Researcher: How does an antibody cover exposed oily side chains while satisfying the charged and polar groups beside them? That is the problem at this site on a bacterial STAS/SEC14 domain-containing protein.

The target: MLTVKRIGENRLDIALQGKLDAMQMRTALDELVMQSAGIEHGLMLYDIVSFHLPSLSAIGVELSRLPAMLKLVKQFDRVAVLTDKQWIKTVSELEGALFPGLTIKAFERHQQDQAEAWLVG

The starting antibody Fv: VH: EVQLVESGGGLVQPGRSLRLSCTASGFTFIDSFMSWVRQAPGKGLEWVAEILNLFFGLHTEYAESVKGRFTISRDDSKSIVYLQMNSLRTEDTALYYCTRVSTYGDEDEDHYSDAMDVWGKGTTVTVSS VL: DIQMTQSPSSVSASVGDRVTITCRASQSINKYLNWYQQKPGKAPKLLIYAASSLQSGVPSRFSGSGSGTDFTLTISSLQPEDFASYFCQQDLGPPFTFGGGTKVEME

The predicted pose of the binder on its target:
């Protein structure tokens, strides 16, 4: 499941665990947009507890949400990603480099304190 | 039926180049991660390279022994993954397998695996003078 | 790089024997470990993923256990079709290293 929790005015905490089908992905993206309302210079903690590779056909259904997702990206300054898997660390940081004003930094899941310090510093 | 069919192997001299192809069928190729694994005669398995899908930017990773010499790529319109092998050495002699990499885990698991769940029959590369 | 050490390198066994193969990682890999079977002249086949989960179609006589650095593949009652080589592989991060293999052969 993907859970989204707003922490005060400018922070979201997100946790991904288990498999997301297309319906769950749509619901999660809609929740993410709703919980991001009014955020400027946002901070995000993204905990990837476990990951199941979604189909690109399910992602293709999400293309109608692309304008909202691009706007959402501009609302955040920093994203800390918690993951043990090296390929997720690598691609998350590379994706962040595509967006001016956004920095994505990956940490191991046991390094949550370091991720918290980085988000606020 | 899920299939991976490798081709392009052969006998080449050291320093030369060879391109391997792997044709995929029976699954949605554009969703998958793909890899190459080799096995020298009478030896164990050695991971060579991996390529992610387009959603993850076609990101590639290589074993240190081949980095700078080998290039993995894919053509999603043709469902083909390639391995371009330059500056071949005698120690590159092996049977080269194409593999599909899939993510596995139970629905309540807090960990998972990226496992090679489909293998081709392999194509032989022999590098000798 | 994460080194994967398998032992024994070979084992001679008879049909009906319990066979245990071990795999040790040079650093903790949690449960990010897979087991493969390779019969002579054939491509490898996935047996076990996430250290202990059986791939679909794999007989229940195969089991995996362990976490961290030490892992075990067990065949509870060896069958004639189980004479093969077995490889562990970590998938925590690249390079996605394999163990050196264990050959299970007829006594």
């Amino acid at each position: 499941m993907l859970t989204v929790k707003r922490i005060g005015e400018n922070r979201l905490d997100i946790a991904l665990q288990g498999k997301l089908d297309a319906m769950q992905m749509r619901t999660a993206l809609d929740e993410l947009v709703m919980q991001s309302a009014g955020i400027e210079h946002g901070l995000m903690l993204y905990d990837i507890v476990s990951f199941h590779l979604p189909s690109l056909s399910a992602i293709g259904v999400e293309l109608s949400r692309l304008p909202a997702m691009l706007k959402l990206v501009k609302q955040f300054d920093r994203v800390a990603v918690l993951t043990d898997k090296q390929w997720i660390k690598t691609v998350s940081e590379l994706e962040g480099a595509l967006f001016p004003g956004l920095t994505i930094k990956a940490f191991e899941r046991h390094q949550q304190d370091q991720a918290e310090a980085w988000l606020v510093g | 039926e899920v299939q991976l069919v490798e081709s392009g192997g052969g006998l080449v001299q050291p320093g030369r180049s060879l391109r391997l192809s792997c044709t995929a069928s029976g699954f949605t190729f554009i969703d998958s991660f793909m890899s190459w694994v080799r096995q020298a005669p009478g030896k164990g398995l050695e991971w060579v390279a991996e390529i992610l899908n387009l959603f993850f930017g076609l990101h590639t990773e290589y074993a240190e022994s081949v980095k700078g010499r080998f290039t993995i790529s894919r053509d999603d319109s043709k469902s083909i993954v390639y391995l371009q092998m330059n500056s071949l050495r005698t120690e590159d002699t092996a049977l080269y397998y194409c593999t599909r990499v899939s993510t596995y885990g139970d629905e309540d698991e807090d960990h998972y695996s990226d496992a090679m769940d489909v293998w081709g029959k392999g194509t032989t590369v022999t590098v000798s003078s | 790089d994460i080194q994967m050490t398998q032992s024994p390198s070979s084992v001679s066994a008879s049909v009906g024997d319990r066979v245990t193969i071990t795999c040790r990682a040079s650093q903790s890999i949690n449960k990010y470990l897979n087991w493969y079977q390779q019969k002579p002249g054939k491509a490898p086949k996935l047996l076990i993923y996430a250290a202990s989960s059986l791939q679909s179609g794999v007989p229940s006589r195969f089991s995996g256990s362990g976490s961290g650095t030490d892992f075990t593949l067990t065949i509870s009652s060896l069958q004639p079709e189980d004479f093969a080589s077995y490889f562990c592989q970590q998938d925590l991060g690249p390079p996605f290293t394999f163990g050196g293999g264990t050959k299970v052969e007829m006594e």

Modeller: All structures and binding outcomes here are computational estimates, not measurements. Numbering is sequential along each chain. Binder residues are marked heavy or light; the rest belong to the target.

Researcher: What happens to affinity with heavy F55L+T103N+G105I+D108I?

Modeller: Heavy Phe55 rests on Ile59, heavy Thr103 grazes Phe51, His52 and Leu53, heavy Gly105 brushes His52, and heavy Asp108 has no stable partner. Predicted affinity falls, so the start remains our baseline. No reliable pose emerges to explain why.

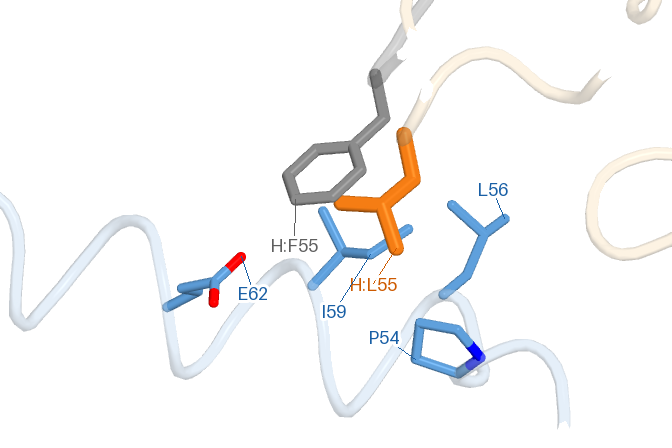
Heavy F55L near Pro54, Leu56, Ile59 and Glu62, with the old side chain gray, the new orange and target residues blue. Only one of the repeated predictions is pictured each time, with dashes for its possible hydrogen bonds; the text counts only contacts that most of the models share.

Researcher: How should heavy T103I alone rank, given the threonine's faint contact with Phe51, His52 and Leu53?

Modeller: Far above the baseline in predicted binding, so it is carried forward. Isoleucine packs against all three, with a backbone hydrogen bond to His52. Heavy Asp108 and Glu109 also gain backbone bonds to Gln17. Replacing a hydroxyl with more hydrocarbon probably suits this largely nonpolar patch and may settle the surrounding CDR-H3 loop.

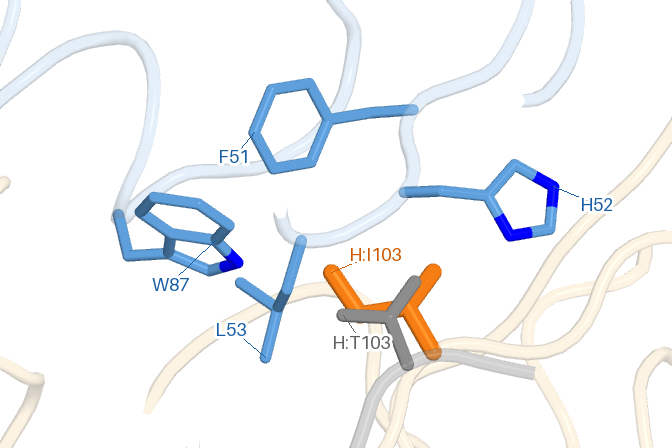
Heavy T103I beside Phe51, His52, Leu53 and Trp87.

Researcher: Can heavy D31I+F33Y+I103R with light P94Y out-bind that baseline?

Modeller: Besides heavy Ile103's patch, this involves heavy Asp31 on Ser55, heavy Phe33 on Leu53 and Trp87, and light Pro94 on Gln86. No, it is predicted to fall far short. There is no dependable pose, though burying arginine's charge is a plausible cost.

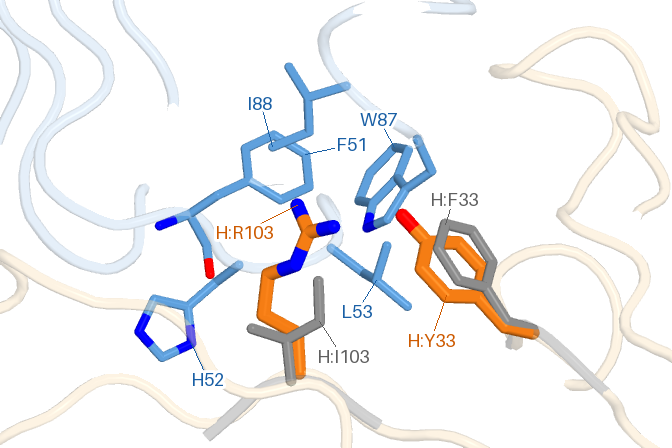
Heavy I103R+F33Y overlaid on the earlier pose, near Phe51, Leu53 and Trp87.

Researcher: What does heavy L52I+F56Y+G105R with light L92D do to affinity?

Modeller: Heavy Leu52 touches Trp87; heavy Phe56 meets Phe51, Trp87 and Val91; heavy Gly105 skims His52. Light Leu92 lies against Asp84 and pairs backbones with Gln86. Computed affinity drops sharply. The pose is uncertain, but the new aspartate might repel Asp84.

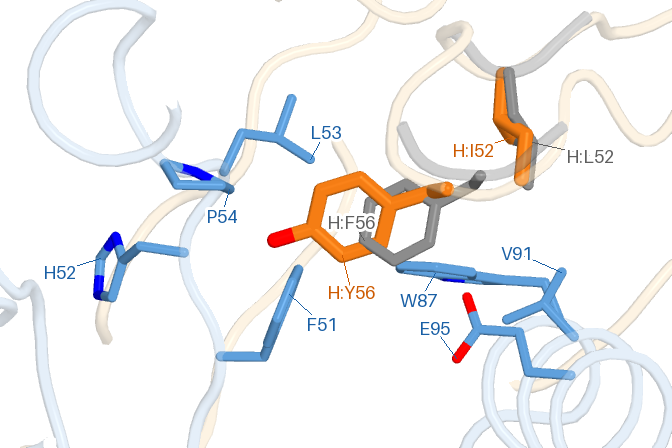
Heavy F56Y+L52I overlaid on the earlier pose, near Phe51, Trp87 and Val91.

Researcher: Where does heavy I30P+F55L+V101W+Y112V rank?

Modeller: Heavy Ile30 contacts Leu56, heavy Phe55 contacts Ile59, heavy Val101 grazes Leu53, and heavy Tyr112 spans Ser50, Phe51 and Lys85. The prediction puts it below the baseline. The new leucine and valine keep those partners and add Pro54 and Ile88 respectively, but proline nearly loses Leu56 and tryptophan finds no lasting contact. Those losses may outweigh the additions.

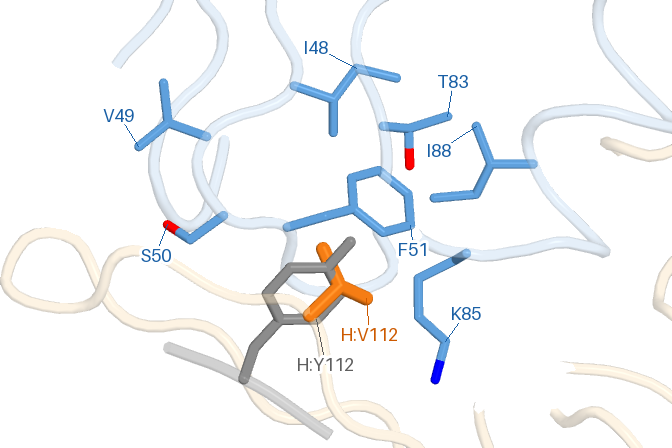
Heavy Y112V among Ser50, Phe51, Lys85 and Ile88.

Researcher: Can heavy D31E+L54I+E107D beat the baseline?

Modeller: Heavy Asp31 touches Ser55, while heavy Leu54 and Glu107 lack steady contacts. Yes, it is predicted to, and it becomes the baseline. Glutamate keeps Ser55, packs against Leu56 and hydrogen-bonds to that residue's backbone; light Tyr32 also gains a bond to Asp84. The other changed residues stay unengaged, so glutamate's longer reach is the likeliest explanation, though this round doesn't isolate it.

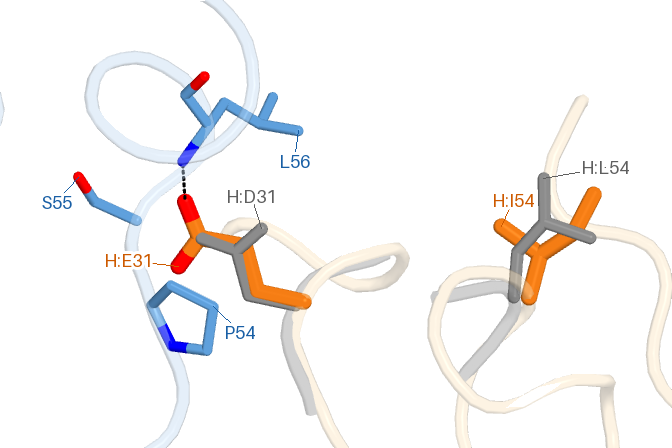
Heavy D31E+L54I with Pro54, Ser55 and Leu56.

Researcher: How does affinity respond to heavy I30S+E31D+F56Y+Y104L?

Modeller: Heavy Ile30 and Glu31 hold Leu56, heavy Phe56 meets Phe51, Trp87 and Val91, and heavy Tyr104 brushes His52. Expected affinity falls steeply. Serine and leucine make no stable contact, aspartate loses the backbone bond, and tyrosine adds Leu53. A looser grip on Leu56 or a hydroxyl among oily groups could be responsible.

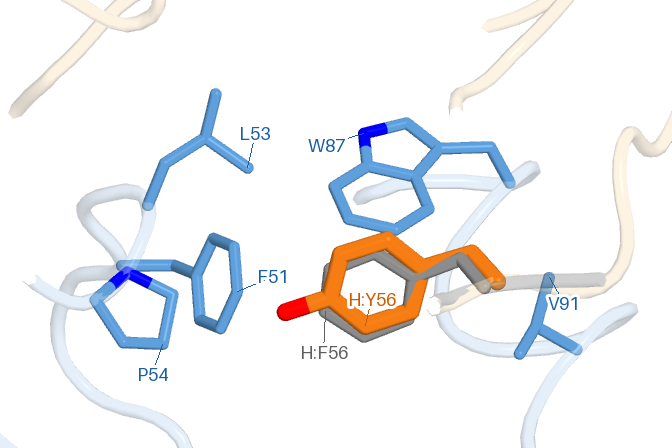
Heavy F56Y beside Phe51, Leu53, Trp87 and Val91.

Researcher: How should heavy I54L+F55Y+S102N with light P94Q be ranked?

Modeller: Heavy Phe55 lies on Leu56 and Ile59, and light Pro94 on Gln86; heavy Ile54 and Ser102 have no regular partners. It ranks above the baseline in predicted binding and replaces it. Tyrosine packs against Pro54, Ile59 and Glu62 and hydrogen-bonds to Glu62. Leucine stays unengaged, asparagine grazes Leu53, and glutamine skims Gln86 and Trp87. A ring carrying a hydrogen-bond donor plausibly suits this oily and acidic edge, but the gain belongs to the whole set.

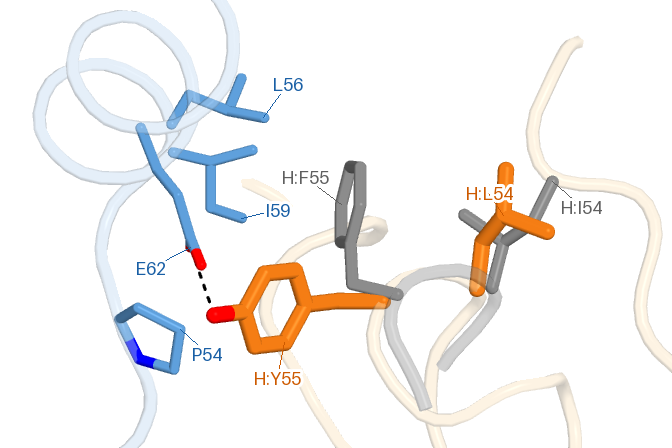
Heavy F55Y+I54L with Pro54, Leu56, Ile59 and Glu62.

Researcher: Can heavy D114V out-bind this baseline?

Modeller: Heavy Asp114 forms a salt bridge with Lys85 and a hydrogen bond to Trp87. No, modelled binding is far weaker, with no trustworthy pose. Valine's side chain can make neither interaction, which probably explains why this single change costs so much.

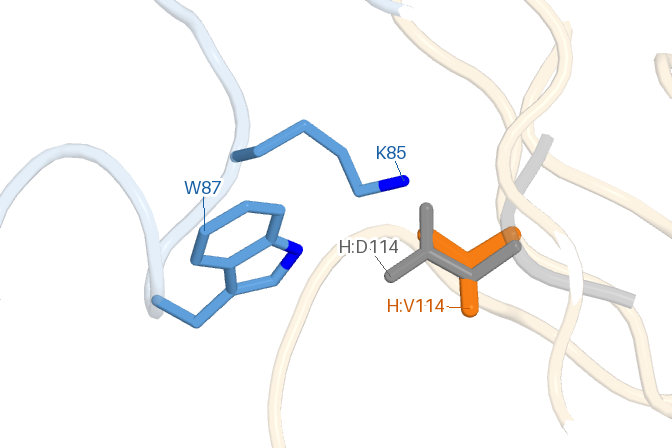
Heavy D114V overlaid on the earlier pose, beside Lys85 and Trp87.

Researcher: What happens to affinity with heavy L52F+Y55T+I103T and light Y32S?

Modeller: Heavy Leu52 touches Trp87, heavy Tyr55 bonds to Glu62, heavy Ile103 covers Phe51 through Leu53, and light Tyr32 engages Asp84 and Lys85. Predicted affinity falls greatly. Phenylalanine adds Val91, but heavy Thr55 only grazes Ile59 and serine hardly reaches Lys85. Heavy Thr103 keeps its neighbors and bonds to Leu53's backbone, while contacts with Gln17 thin out. Losing both tyrosine rings and some nonpolar bulk may account for it.

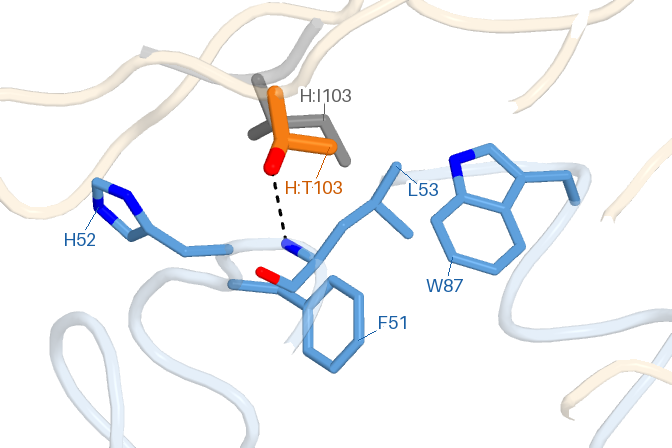
Heavy I103T beside Phe51, His52, Leu53 and Trp87.

Researcher: Where would heavy I30S+F33Y+Y55F rank?

Modeller: Heavy Ile30 sits on Leu56, heavy Phe33 on Leu53 and Trp87, and heavy Tyr55 on Pro54, Ile59 and Glu62. Computed binding is far below the baseline. No convincing pose results, so blaming added polarity or the lost Glu62 bond is conjecture.

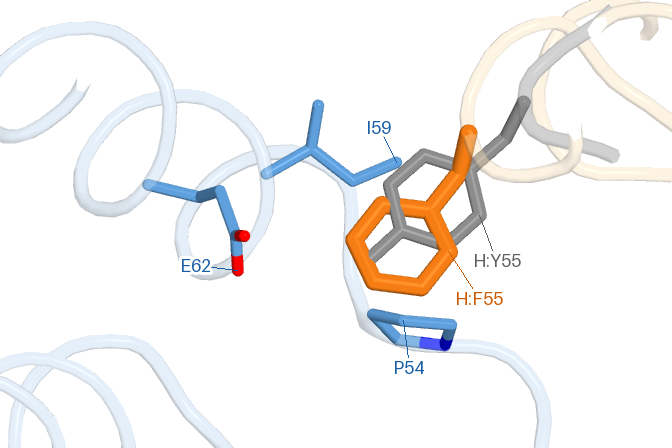
Heavy Y55F near Pro54, Ile59 and Glu62.

Researcher: Can heavy I30V+F56Y with light Y32D bind more tightly than the baseline?

Modeller: Heavy Ile30 contacts Leu56, heavy Phe56 contacts Phe51 and Trp87, and light Tyr32 bonds to Asp84 while lying against Lys85. No, the prediction falls far short. Valine keeps Leu56, tyrosine adds Pro54 and Val91, and aspartate forms a salt bridge with Lys85. That bridge may not repay the lost Asp84 bond, reduced Gln17 contact and a possibly buried hydroxyl.

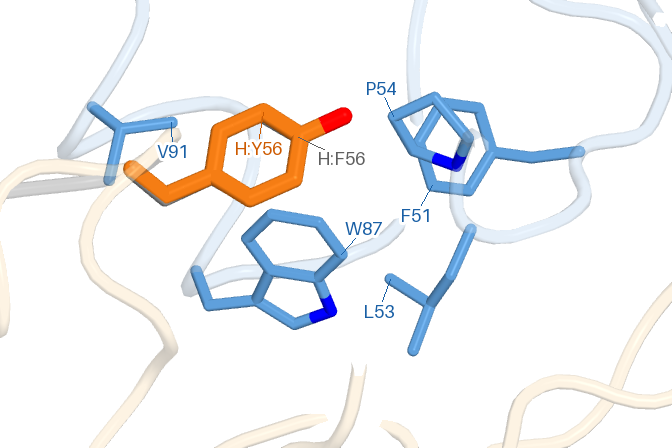
Heavy F56Y among Phe51, Pro54, Trp87 and Val91.

Researcher: What becomes of affinity with heavy Y55F+F56I+D108N and light Y32F?

Modeller: Heavy Tyr55 and light Tyr32 bond to Glu62 and Asp84 respectively, heavy Phe56 meets Phe51 and Trp87, and heavy Asp108 has a backbone bond to Gln17. Modelled affinity drops sharply. Both new phenylalanines still pack but lack the hydrogen bonds, isoleucine trades Phe51 for Val91, and asparagine scarcely touches Gln17. The remaining packing apparently cannot compensate.

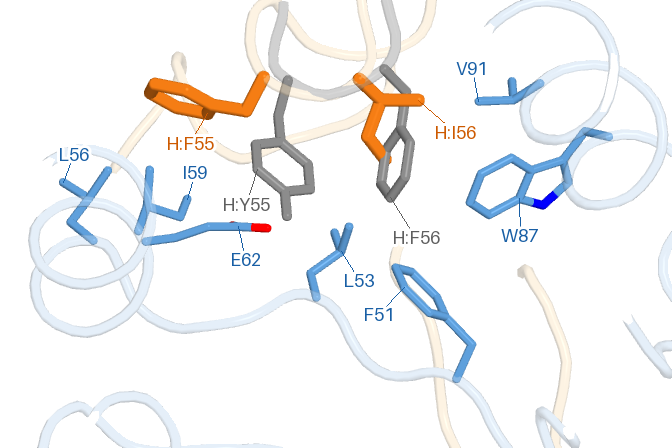
Heavy F56I+Y55F near Phe51, Ile59, Glu62, Trp87 and Val91.

Researcher: How does heavy I30F+F56W+I103T with light G93P rank?

Modeller: Heavy Ile30 touches Leu56, heavy Phe56 and Ile103 share Phe51, and light Gly93 brushes Gln86. Predicted binding lies far below the baseline. Without a credible pose the cause is unclear, though the larger rings may crowd the interface.

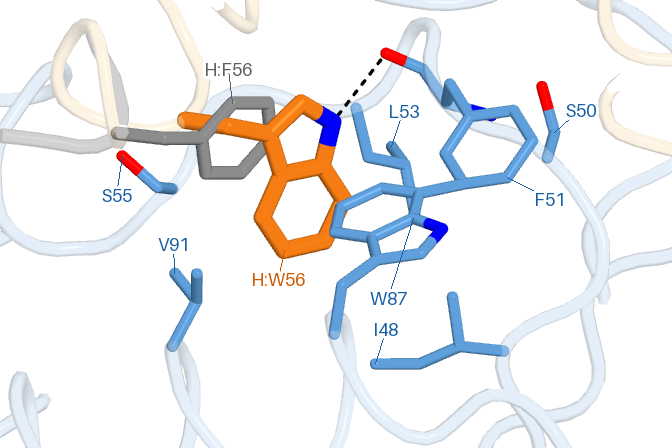
Heavy F56W near Phe51, Leu53, Trp87 and Val91.

Researcher: Can heavy E31L+F33I+E109Q out-bind the baseline?

Modeller: Heavy Glu31 holds Ser55 and Leu56, heavy Phe33 spans Leu53 and Trp87, and heavy Glu109 hydrogen-bonds to Gln17, Ser50 and His52. No, it is expected to bind far more weakly. The pose shifts: leucine touches Leu56 without bonding, isoleucine just grazes Trp87, and glutamine makes only a backbone bond to Ser50. Several anchors seem to loosen together.

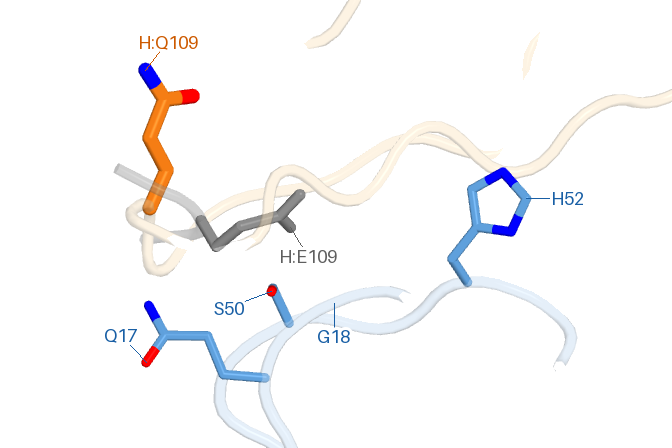
Heavy E109Q with Gln17, Gly18, Ser50 and His52.

Researcher: Which design is best overall?

Modeller: The one from round eight, which differs from the start by heavy D31E+F55Y+S102N+T103I+E107D and light P94Q. Its predicted binding is far better than the start's, and its interface is modelled confidently.

Its sequence: VH: EVQLVESGGGLVQPGRSLRLSCTASGFTFIESFMSWVRQAPGKGLEWVAEILNLYFGLHTEYAESVKGRFTISRDDSKSIVYLQMNSLRTEDTALYYCTRVNIYGDDDEDHYSDAMDVWGKGTTVTVSS VL: DIQMTQSPSSVSASVGDRVTITCRASQSINKYLNWYQQKPGKAPKLLIYAASSLQSGVPSRFSGSGSGTDFTLTISSLQPEDFASYFCQQDLGQPFTFGGGTKVEME

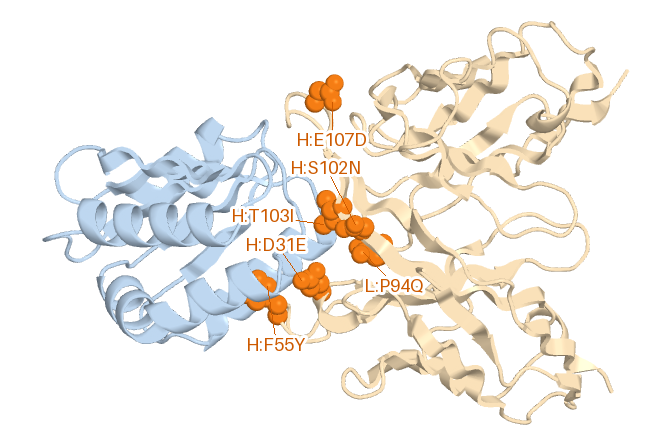
The final complex, with the target pale blue, the binder pale orange and side chains that differ from the start as orange spheres.

Researcher: What does this target want from a binder?

Modeller: The predictions favor a nonpolar center with matched polar partners around it. Single changes give the clearest evidence: isoleucine at heavy 103 against Phe51, His52 and Leu53, and aspartate at heavy 114 for Lys85 and Trp87.

Grouped changes more tentatively support phenylalanines at heavy 33 and 56 and leucine at heavy 52 around Trp87, with heavy Ile30 and Glu31 on Leu56. They also favor tyrosines where an acid can accept the hydroxyl, at heavy 55 and light 32. Heavy Glu109 and Tyr112 near Ser50, and light Asp91 and Leu92 along Asp84 to Gln86, extend the modelled interface.

The predictions argue against removing the charge at heavy 114 or making heavy 103 polar and, less certainly, against hydroxyls on the central phenylalanines or side chains too short to reach Leu56.